# Sequence edits to a minibinder against a *Legionella israelensis* coiled-coil protein

The target is a coiled-coil protein from *Legionella israelensis*, or possibly one domain of it.

Target sequence: MPKTFFSHRPTEEGYEVVRKRVEKELEAVRKQMKCTKEERMLYSQESNSGDSADRAGCFMALEQLRAREGELEKSEAKLEAELIELLKEGKEASQKNDFFI

Starting binder sequence: SRERYDELVARAERLLEQFREAAERGEEPTPESDRLARELAGIIGELVRLAKGSEELRDQVGVLRAQAVSSEPEVSHELRVAIFFAWRDARRA

Modelled complex:
């Protein structure tokens, strides 16, 4: 017969709070990626007009925006990996609770 | 005038340095930084108008604008778009 006293706790709440924070951060990064793409479209459209000096300025701005997209992609990948690990931890905690119940 | 152009370049460079320093400290955008970004957009537009007729000066303005683009964490998307349109509209005028 299992013992009389079990710790009742919603262990998944700790993982859930952290998971939702990571999800919110991931949404913010993806919004920034969309914004950066929109800015690239503006400069790309303008890069086809004007003289050589204006086009060079647009290409410089495009280069900076592509660098920013690269950093955002790294952040997205890091957050996605963190989310995967958090989901594994939450599943393991839930399986432990089911075992004792 | 060239004196006004040089004064505005110096002001723009100081603003860009402030944005870069804030980014290095990890500072979030604030209402003050948004106001300074709008000031930068106005300066870029005026520099474009003053640089008409000089490819050299327009190249310099292009460098400054590209530096403003690289400050995305310190300047909101809406203000970066405003900087783009200030530049474009002044160039086309």
């Amino acid at each position: 017969m299992p013992k009389t006293f079990f710790s009742h706790r919603p262990t998944e709440e700790g993982y859930e709070v952290v998971r939702k924070r990571v999800e919110k951060e991931l949404e913010a990064v993806r919004k920034q990626m969309k914004c950066t793409k929109e800015e690239r479209m503006l400069y790309s459209q303008e890069s086809n007009s004007g003289d050589s000096a204006d086009r060079a300025g647009c290409f410089m701005a495009l280069e900076q925006l592509r660098a920013r997209e690269g950093e955002l992609e790294k952040s997205e990948a890091k957050l996605e990996a963190e989310l995967i690990e958090l989901l594994k931890e939450g599943k393991e905690a839930s399986q432990k609770n089911d075992f004792f119940i | 005038s060239r004196e006004r152009y040089d004064e505005l370049v110096a002001r723009a460079e100081r603003l860009l340095e402030q944005f870069r320093e804030a980014a290095e400290r990890g500072e979030e955008p604030t209402p003050e930084s948004d106001r300074l970004a709008r000031e930068l957009a106005g300066i870029i537009g005026e520099l474009v108008r003053l640089a008409k007729g000089s490819e050299e000066l327009r190249d310099q303005v292009g460098v400054l604008r590209a530096q403003a683009v690289s400050s995305e964490p310190e300047v909101s998307h809406e203000l970066r778009v405003a900087i783009f349109f200030a530049w474009r509209d002044a160039r086309r005028a």

All structures and all effects of the edits described here are computed predictions, not measurements.

## Trial 1: D59A and R80H

D59A and R80H together leave predicted affinity essentially unchanged, so the starting design remains the template, the running best on which each trial is built.

In helix 4 of the binder, Arg80 packs against the target's Glu39 and forms a salt bridge with it. His80 keeps the packing and offers a hydrogen bond instead, which may be an adequate substitute. In helix 3, Asp59 has no stable contact, and Ala59 only grazes the target's Ala53. Elsewhere, the binder's Pro73 gains packing on target Gln32, while its Arg91 loses a salt bridge to target Asp54, so gains and losses may cancel.

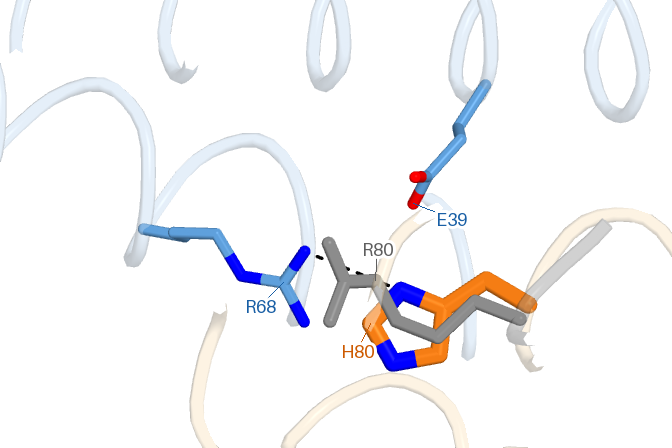
R80H beside target Glu39 and Arg68, with the old side chain in gray, the new one in orange and target residues in blue. Throughout, dashed lines are the polar contacts of just the one model drawn; a bond that most other predictions lack is treated as absent in the text.

## Trial 2: E24R and E55S

With E24R in helix 1 and E55S in helix 3, predicted affinity is higher, and this variant becomes the template.

Neither position holds a steady contact with the target before or after, so the contacts do not explain the gain. Both edits remove negative charge, which could favor approach to a site rich in acidic residues, but this is conjecture, and their contributions cannot be separated.

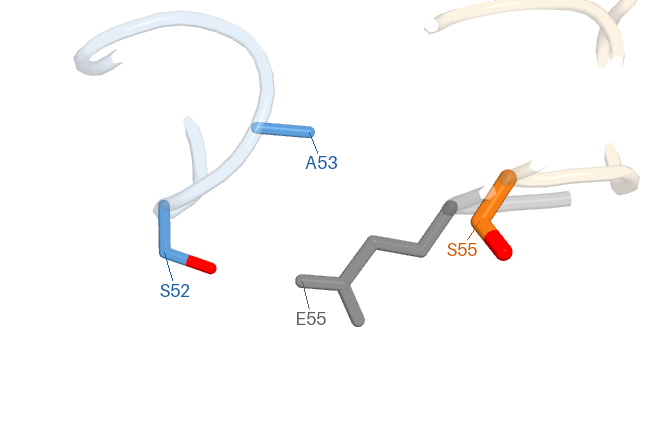
E55S, with Ser52 and Ala53 of the target.

## Trial 3: E72N and R88I

The variant carrying E72N and R88I comes out far behind in the prediction and is set aside.

In the template, the binder's loop residue Glu72 lightly touches target Arg68, and Arg88 in helix 4 lies against target Glu46. The variant has no reliably modelled binding position, so its contacts cannot be read. Each edit removes a charge that complements its neighbor on the target, and either or both could be responsible.

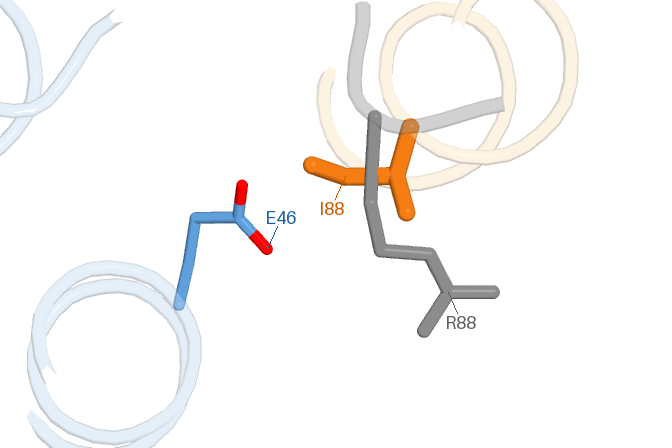
R88I and the target's Glu46.

## Trial 4: R80Y and R92K

Predicted affinity falls sharply when R80Y is combined with R92K, and the template stands.

Both binder arginines lie in helix 4 and form salt bridges, Arg80 with target Glu39 and Arg92 with target Glu46. Tyrosine removes an unfavorable closeness to the target's positive Arg68, but brings a bulky ring with no charge to offer Glu39. Lysine retains the charge of Arg92 with less reach and fewer hydrogen-bond donors. The complex is too uncertain to show which matters more.

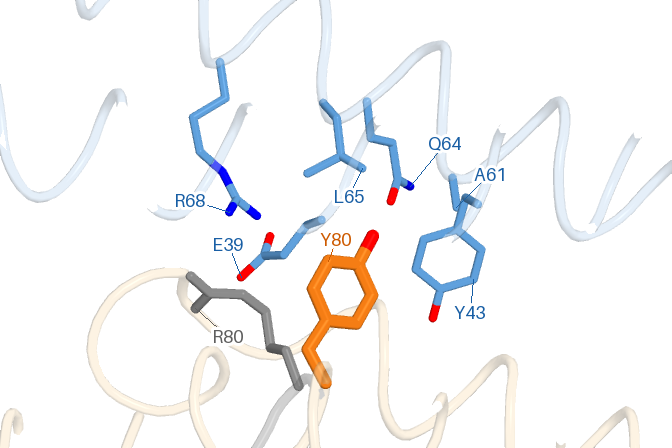
R80Y among target residues Glu39, Tyr43, Ala61, Gln64, Leu65 and Arg68.

## Trial 5: F84V and R91F

F84V with R91F gives a much lower predicted affinity, and neither edit is kept.

The binder's Phe84, in helix 4, rests on Leu42, Tyr43 and Glu46 of the target, a span that valine is probably too short to cover. Two turns along, Arg91 forms salt bridges to target Glu46 and Asp54, which phenylalanine cannot do. No dependable arrangement emerges for the variant, plausibly because nonpolar packing and charge pairing are weakened at once.

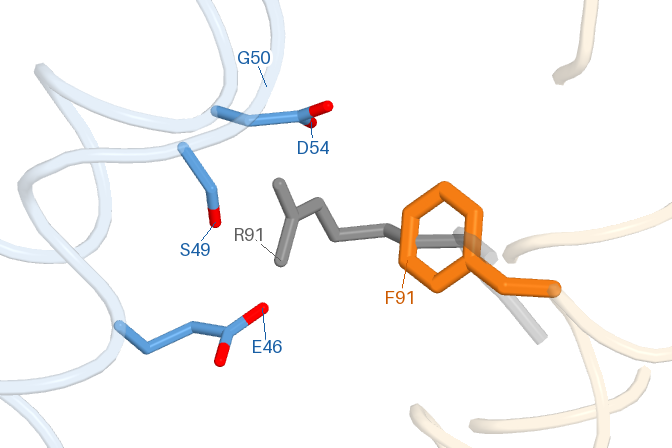
R91F laid onto the earlier design's pose, near target Glu46, Ser49, Gly50 and Asp54.

## Trial 6: H77I

The single edit H77I puts the design far behind the template in the prediction, and it is discarded.

The binder's His77, in helix 4, packs against target Cys35 and Glu39 and hydrogen-bonds to the latter. With isoleucine, the binder can no longer be placed with confidence. Here the loss belongs to one position. A likely reason is that a branched hydrocarbon can neither match the flat ring's fit nor satisfy the neighboring carboxylate.

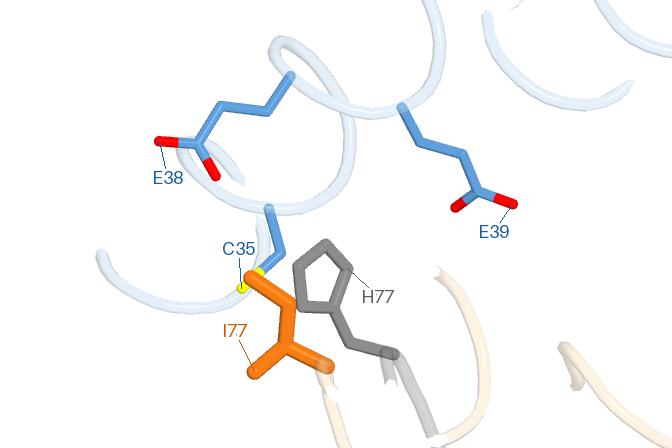
H77I next to Cys35, Glu38 and Glu39 of the target.

## Trial 7: S70T and R80L

After S70T and R80L, predicted affinity is far lower, so the template is retained.

Ser70, in a binder loop, only brushes target Gln64, and threonine adds a methyl group there. Leucine at binder position 80 could supply packing but no polar partner for target Glu39. That looks the more disruptive change, although the edits are not tested apart and the variant yields no trustworthy complex.

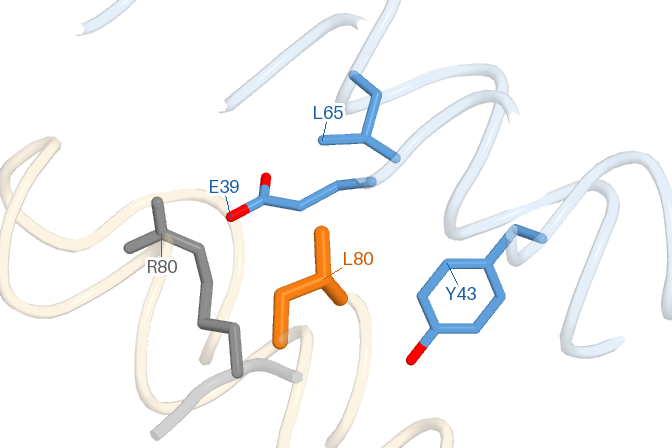
R80L, shown with target Glu39, Tyr43 and Leu65.

## Trial 8: R65M

R65M comes out ahead in the prediction and is carried forward in the new template.

The template's Arg65, in helix 3, makes only glancing contact with target Tyr43, Gly57 and Cys58. Met65 packs properly against Tyr43, and the binder's Glu72 also settles against target Arg68. A flexible, uncharged side chain probably suits this largely nonpolar patch, where arginine carries a charge without forming a salt bridge.

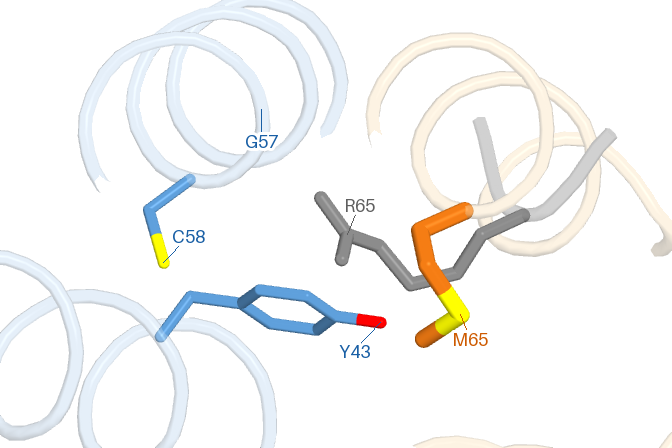
R65M alongside the target's Tyr43, Gly57 and Cys58.

## Trial 9: G62D and R88E

Introducing G62D and R88E lowers predicted affinity greatly, and both are dropped.

The binder's Gly62, in helix 3, just meets target Gly57 and Met60, so there may be little room for an aspartate. R88E reverses the charge of a side chain lying on target Glu46. The variant's placement is unresolved, leaving crowding and repulsion as plausible but unconfirmed causes.

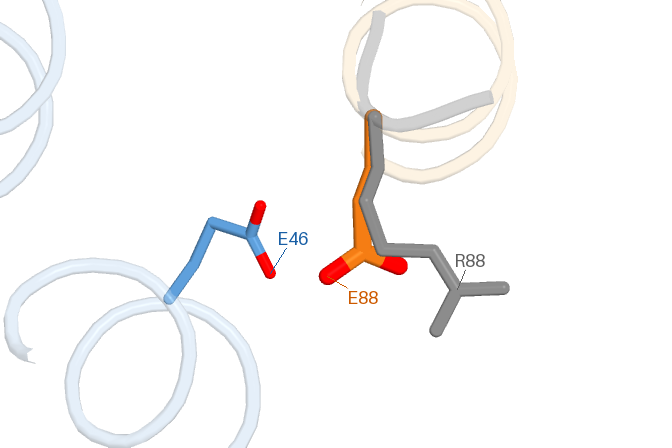
R88E laid onto the earlier design's pose, with target Glu46.

## Trial 10: H77Q and R80F

The pair H77Q and R80F falls far behind in the prediction, leaving the template as it is.

Both binder positions face target Glu39. His77 now hydrogen-bonds to that residue and to target Glu38 while packing on Cys35. Glutamine can donate hydrogen bonds but lacks the rigid ring, and phenylalanine cannot replace the Arg80 salt bridge. No credible binding mode is found, perhaps because Glu39 has both of its partners altered together.

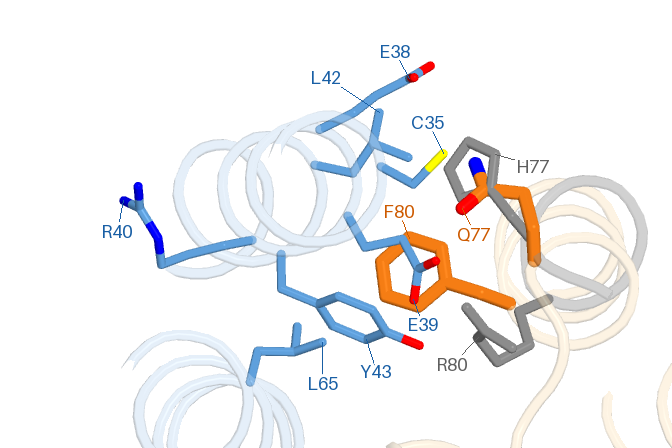
R80F and H77Q laid onto the earlier design's pose, near target Cys35, Glu38, Glu39, Arg40, Leu42, Tyr43 and Leu65.

## Trial 11: W87Y and R92A

Predicted affinity is lower with W87Y and R92A, which are not adopted.

In helix 4, the binder's Trp87 packs against target Glu46 and Cys58, whereas the smaller Tyr87 merely skims Asp54, Gly57 and Cys58. Ala92 makes no lasting contact in place of the Arg92 salt bridge to Glu46. Reduced ring surface and the missing charge pair may both contribute.

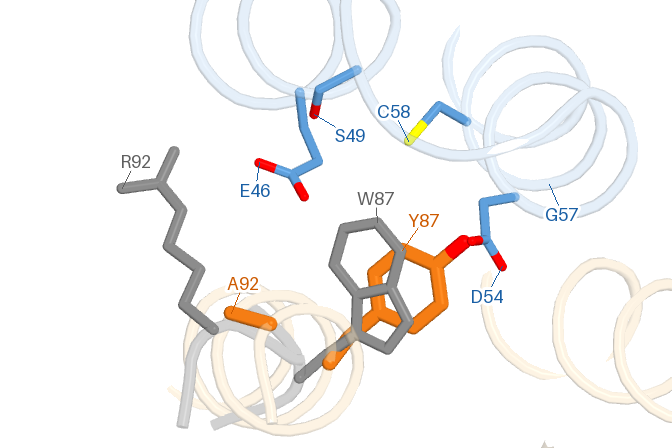
W87Y and R92A, with target Glu46, Ser49, Asp54, Gly57 and Cys58.

## Trial 12: R80T and F85M

R80T together with F85M comes out behind in the prediction, and the template is unchanged.

The binder's Thr80 still packs on target Glu39 and adds packing and a backbone hydrogen bond with Tyr43, but the salt bridge is gone. Met85, in helix 4, loses the contact that Phe85 makes with target Leu42. The binder also gains contacts from Met65 to Gly57 and from the Phe84 backbone to Tyr43. These apparently do not compensate, especially as its Glu72 loses a salt bridge to Arg68 and its His77 a hydrogen bond to Glu38.

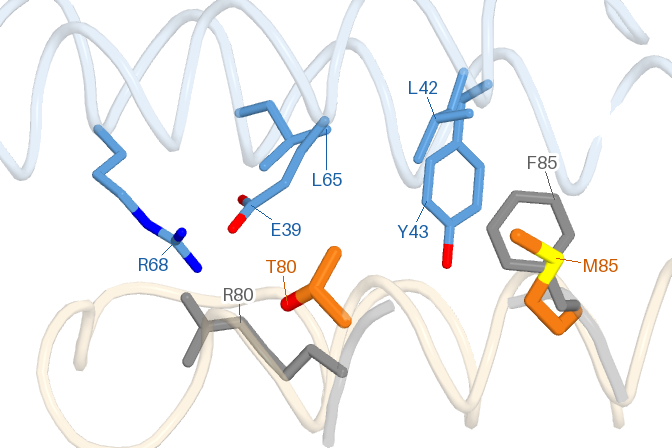
R80T and F85M amid target Glu39, Leu42, Tyr43, Leu65 and Arg68.

## Trial 13: F84M and R92K

With F84M and R92K, predicted affinity is much lower, and the variant is rejected.

The binder's Met84 preserves packing on target Leu42 and Tyr43 but not on Glu46. Lys92, despite its charge, fails to hold the salt bridge to that same glutamate. Removing the bridge in trial 11 accompanied a smaller decline, which suggests that the Phe84 ring matters, although no variant isolates it.

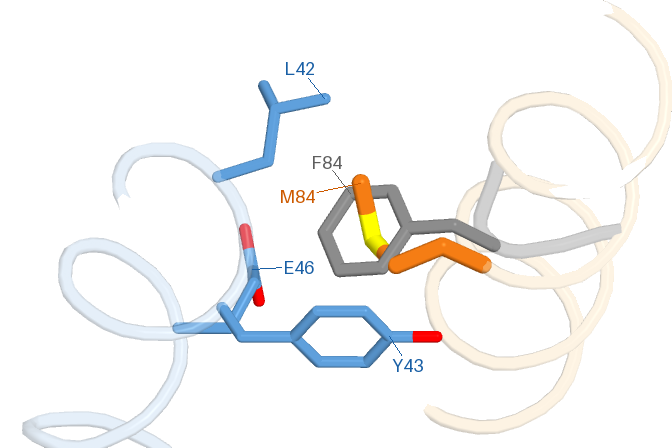
F84M against Leu42, Tyr43 and Glu46 of the target.

## Trial 14: R80D and R91H

A large drop in predicted affinity follows R80D and R91H, so neither enters the template.

Aspartate at binder position 80 might complement target Arg68, but it sets a negative charge where Arg80 pairs with Glu39. Histidine at 91 is short and mostly neutral, a poor substitute for an arginine bridging target Glu46 and Asp54. These remain chemical inferences, since the variant does not dock convincingly.

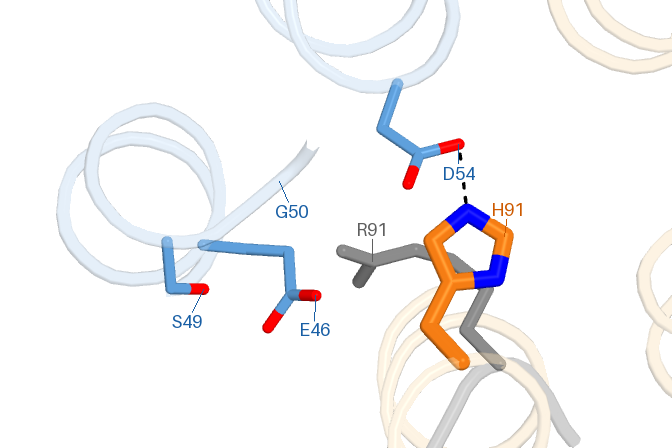
R91H near target Glu46, Ser49, Gly50 and Asp54.

## Trial 15: F85I and R91M

The design with F85I and R91M trails the template in the prediction and is not kept.

The binder's Ile85, like methionine before it, makes no steady contact with target Leu42, suggesting that hydrophobicity is insufficient without the ring's shape. Met91 maintains packing on target Asp54 but gives up both salt bridges. It seems to mimic the aliphatic stem of arginine without replacing the charged tip.

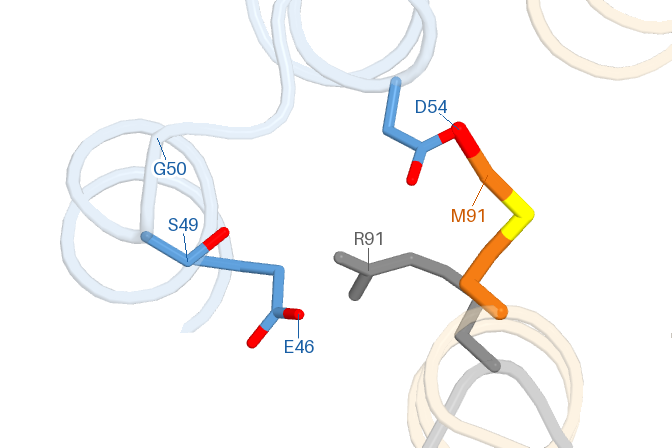
R91M with the target's Glu46, Ser49, Gly50 and Asp54.

## Trial 16: A37S

A37S makes no appreciable difference to predicted affinity, and the template keeps its alanine.

Binder position 37 lies in helix 2 and has no steady contact with the target as either residue. A small change away from the interface is expected to matter little, provided the fold tolerates it.

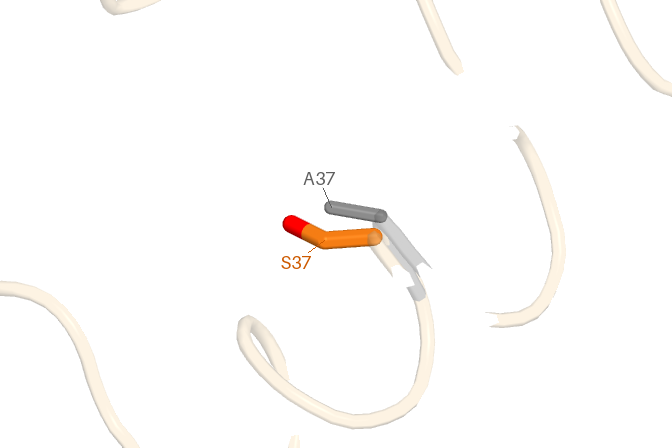
A37S, with the old binder laid onto the new pose and no target residue close enough to be drawn.

## Trial 17: R88V and R92P

Combining R88V with R92P lowers predicted affinity, and the template is retained.

The binder's Val88 still packs against target Glu46, so that contact does not strictly require arginine. This also cautions against blaming the similar isoleucine alone in trial 3. Pro92 loses the salt bridge to Glu46 and may disturb the end of helix 4. Together the edits remove two positive charges beside one acidic residue, a plausible source of the decline.

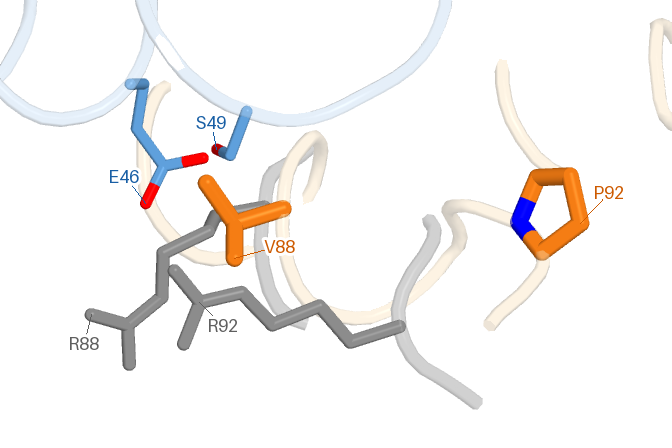
R88V and R92P beside target Glu46 and Ser49.

## Trial 18: D59L and P73V

D59L with P73V comes out ahead in the prediction, and both edits join the template.

The binder's Asp59, which by now packs on target Ala53, gives way to a leucine packing on Met60, a well-matched nonpolar pair. In the loop, Pro73 has no stable contact, while Val73 lightly touches target Arg68. Nearby, the binder's Glu72 loses its packing and salt bridge with Arg68, but Ser71 packs there, the Ser70 backbone hydrogen-bonds to it, and Ala66 meets target Ala61. The gain could reflect the leucine, the rearranged loop or both.

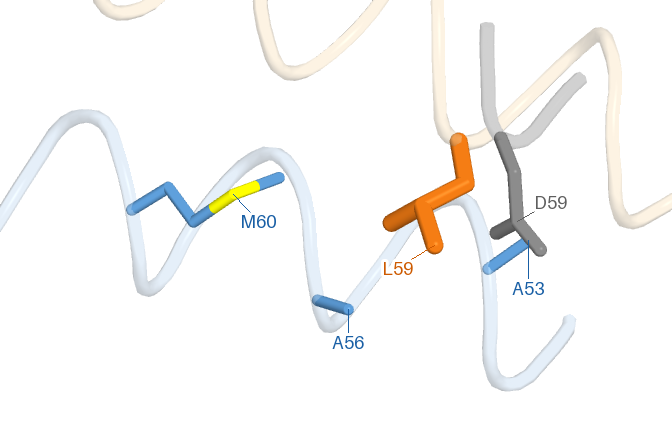
D59L, with Ala53, Ala56 and Met60 of the target.

## The resulting design

The best design overall carries E24R, E55S, D59L, R65M and P73V. Its predicted affinity is far higher than that of the starting design, and its interface is modelled with confidence.

Final binder sequence: SRERYDELVARAERLLEQFREAARRGEEPTPESDRLARELAGIIGELVRLAKGSSELRLQVGVLMAQAVSSEVEVSHELRVAIFFAWRDARRA

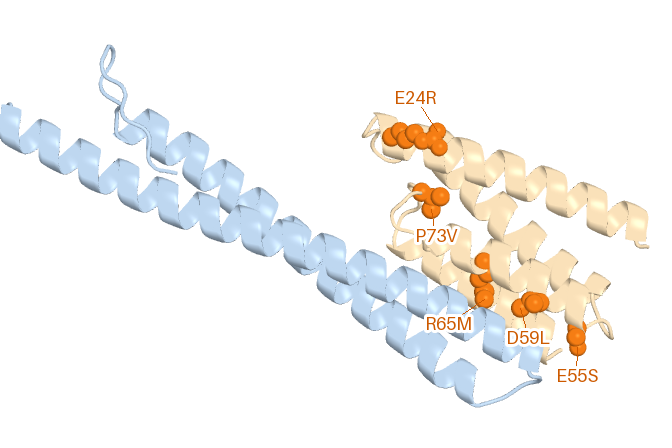
The whole final complex, with the target in pale blue, the binder in pale orange and side chains that differ from the start as orange spheres.

## What the predictions favor against this target

Binder helix 4 carries much of the interface, and the predictions favor preserving its polar ends and aromatic middle. At one end, His77 hydrogen-bonds to target Glu38 and Glu39, and Arg80 pairs with Glu39. Histidine at 80 is tolerated in the one combination tried. In the middle, large rings are preferred: Phe84 on target Leu42 and Tyr43, Phe85 on Leu42, and Trp87 on Glu46, Asp54 and Cys58. At the other end, Arg88, Arg91 and Arg92 surround target Glu46, with Arg91 also reaching Asp54. Most of these preferences rest on paired edits, and only His77 is tested alone.

On helix 3, the predictions favor nonpolar side chains facing nonpolar target residues, most clearly Met65 on Tyr43. The binder's Leu59, Val63 and Ala66 cover target Met60, and Val69 packs on Tyr43, Ala61 and Leu65. The following loop engages target Gln64 and Arg68, and a salt bridge from Glu72 appears dispensable in its final form.

The changes to avoid, by these predictions, are nonpolar or acidic replacements for the binder residues facing the target's carboxylates, smaller or non-aromatic replacements for the central rings, and probably a bulky or charged residue at Gly62. Even lysine is not predicted to reproduce the salt bridge of Arg92.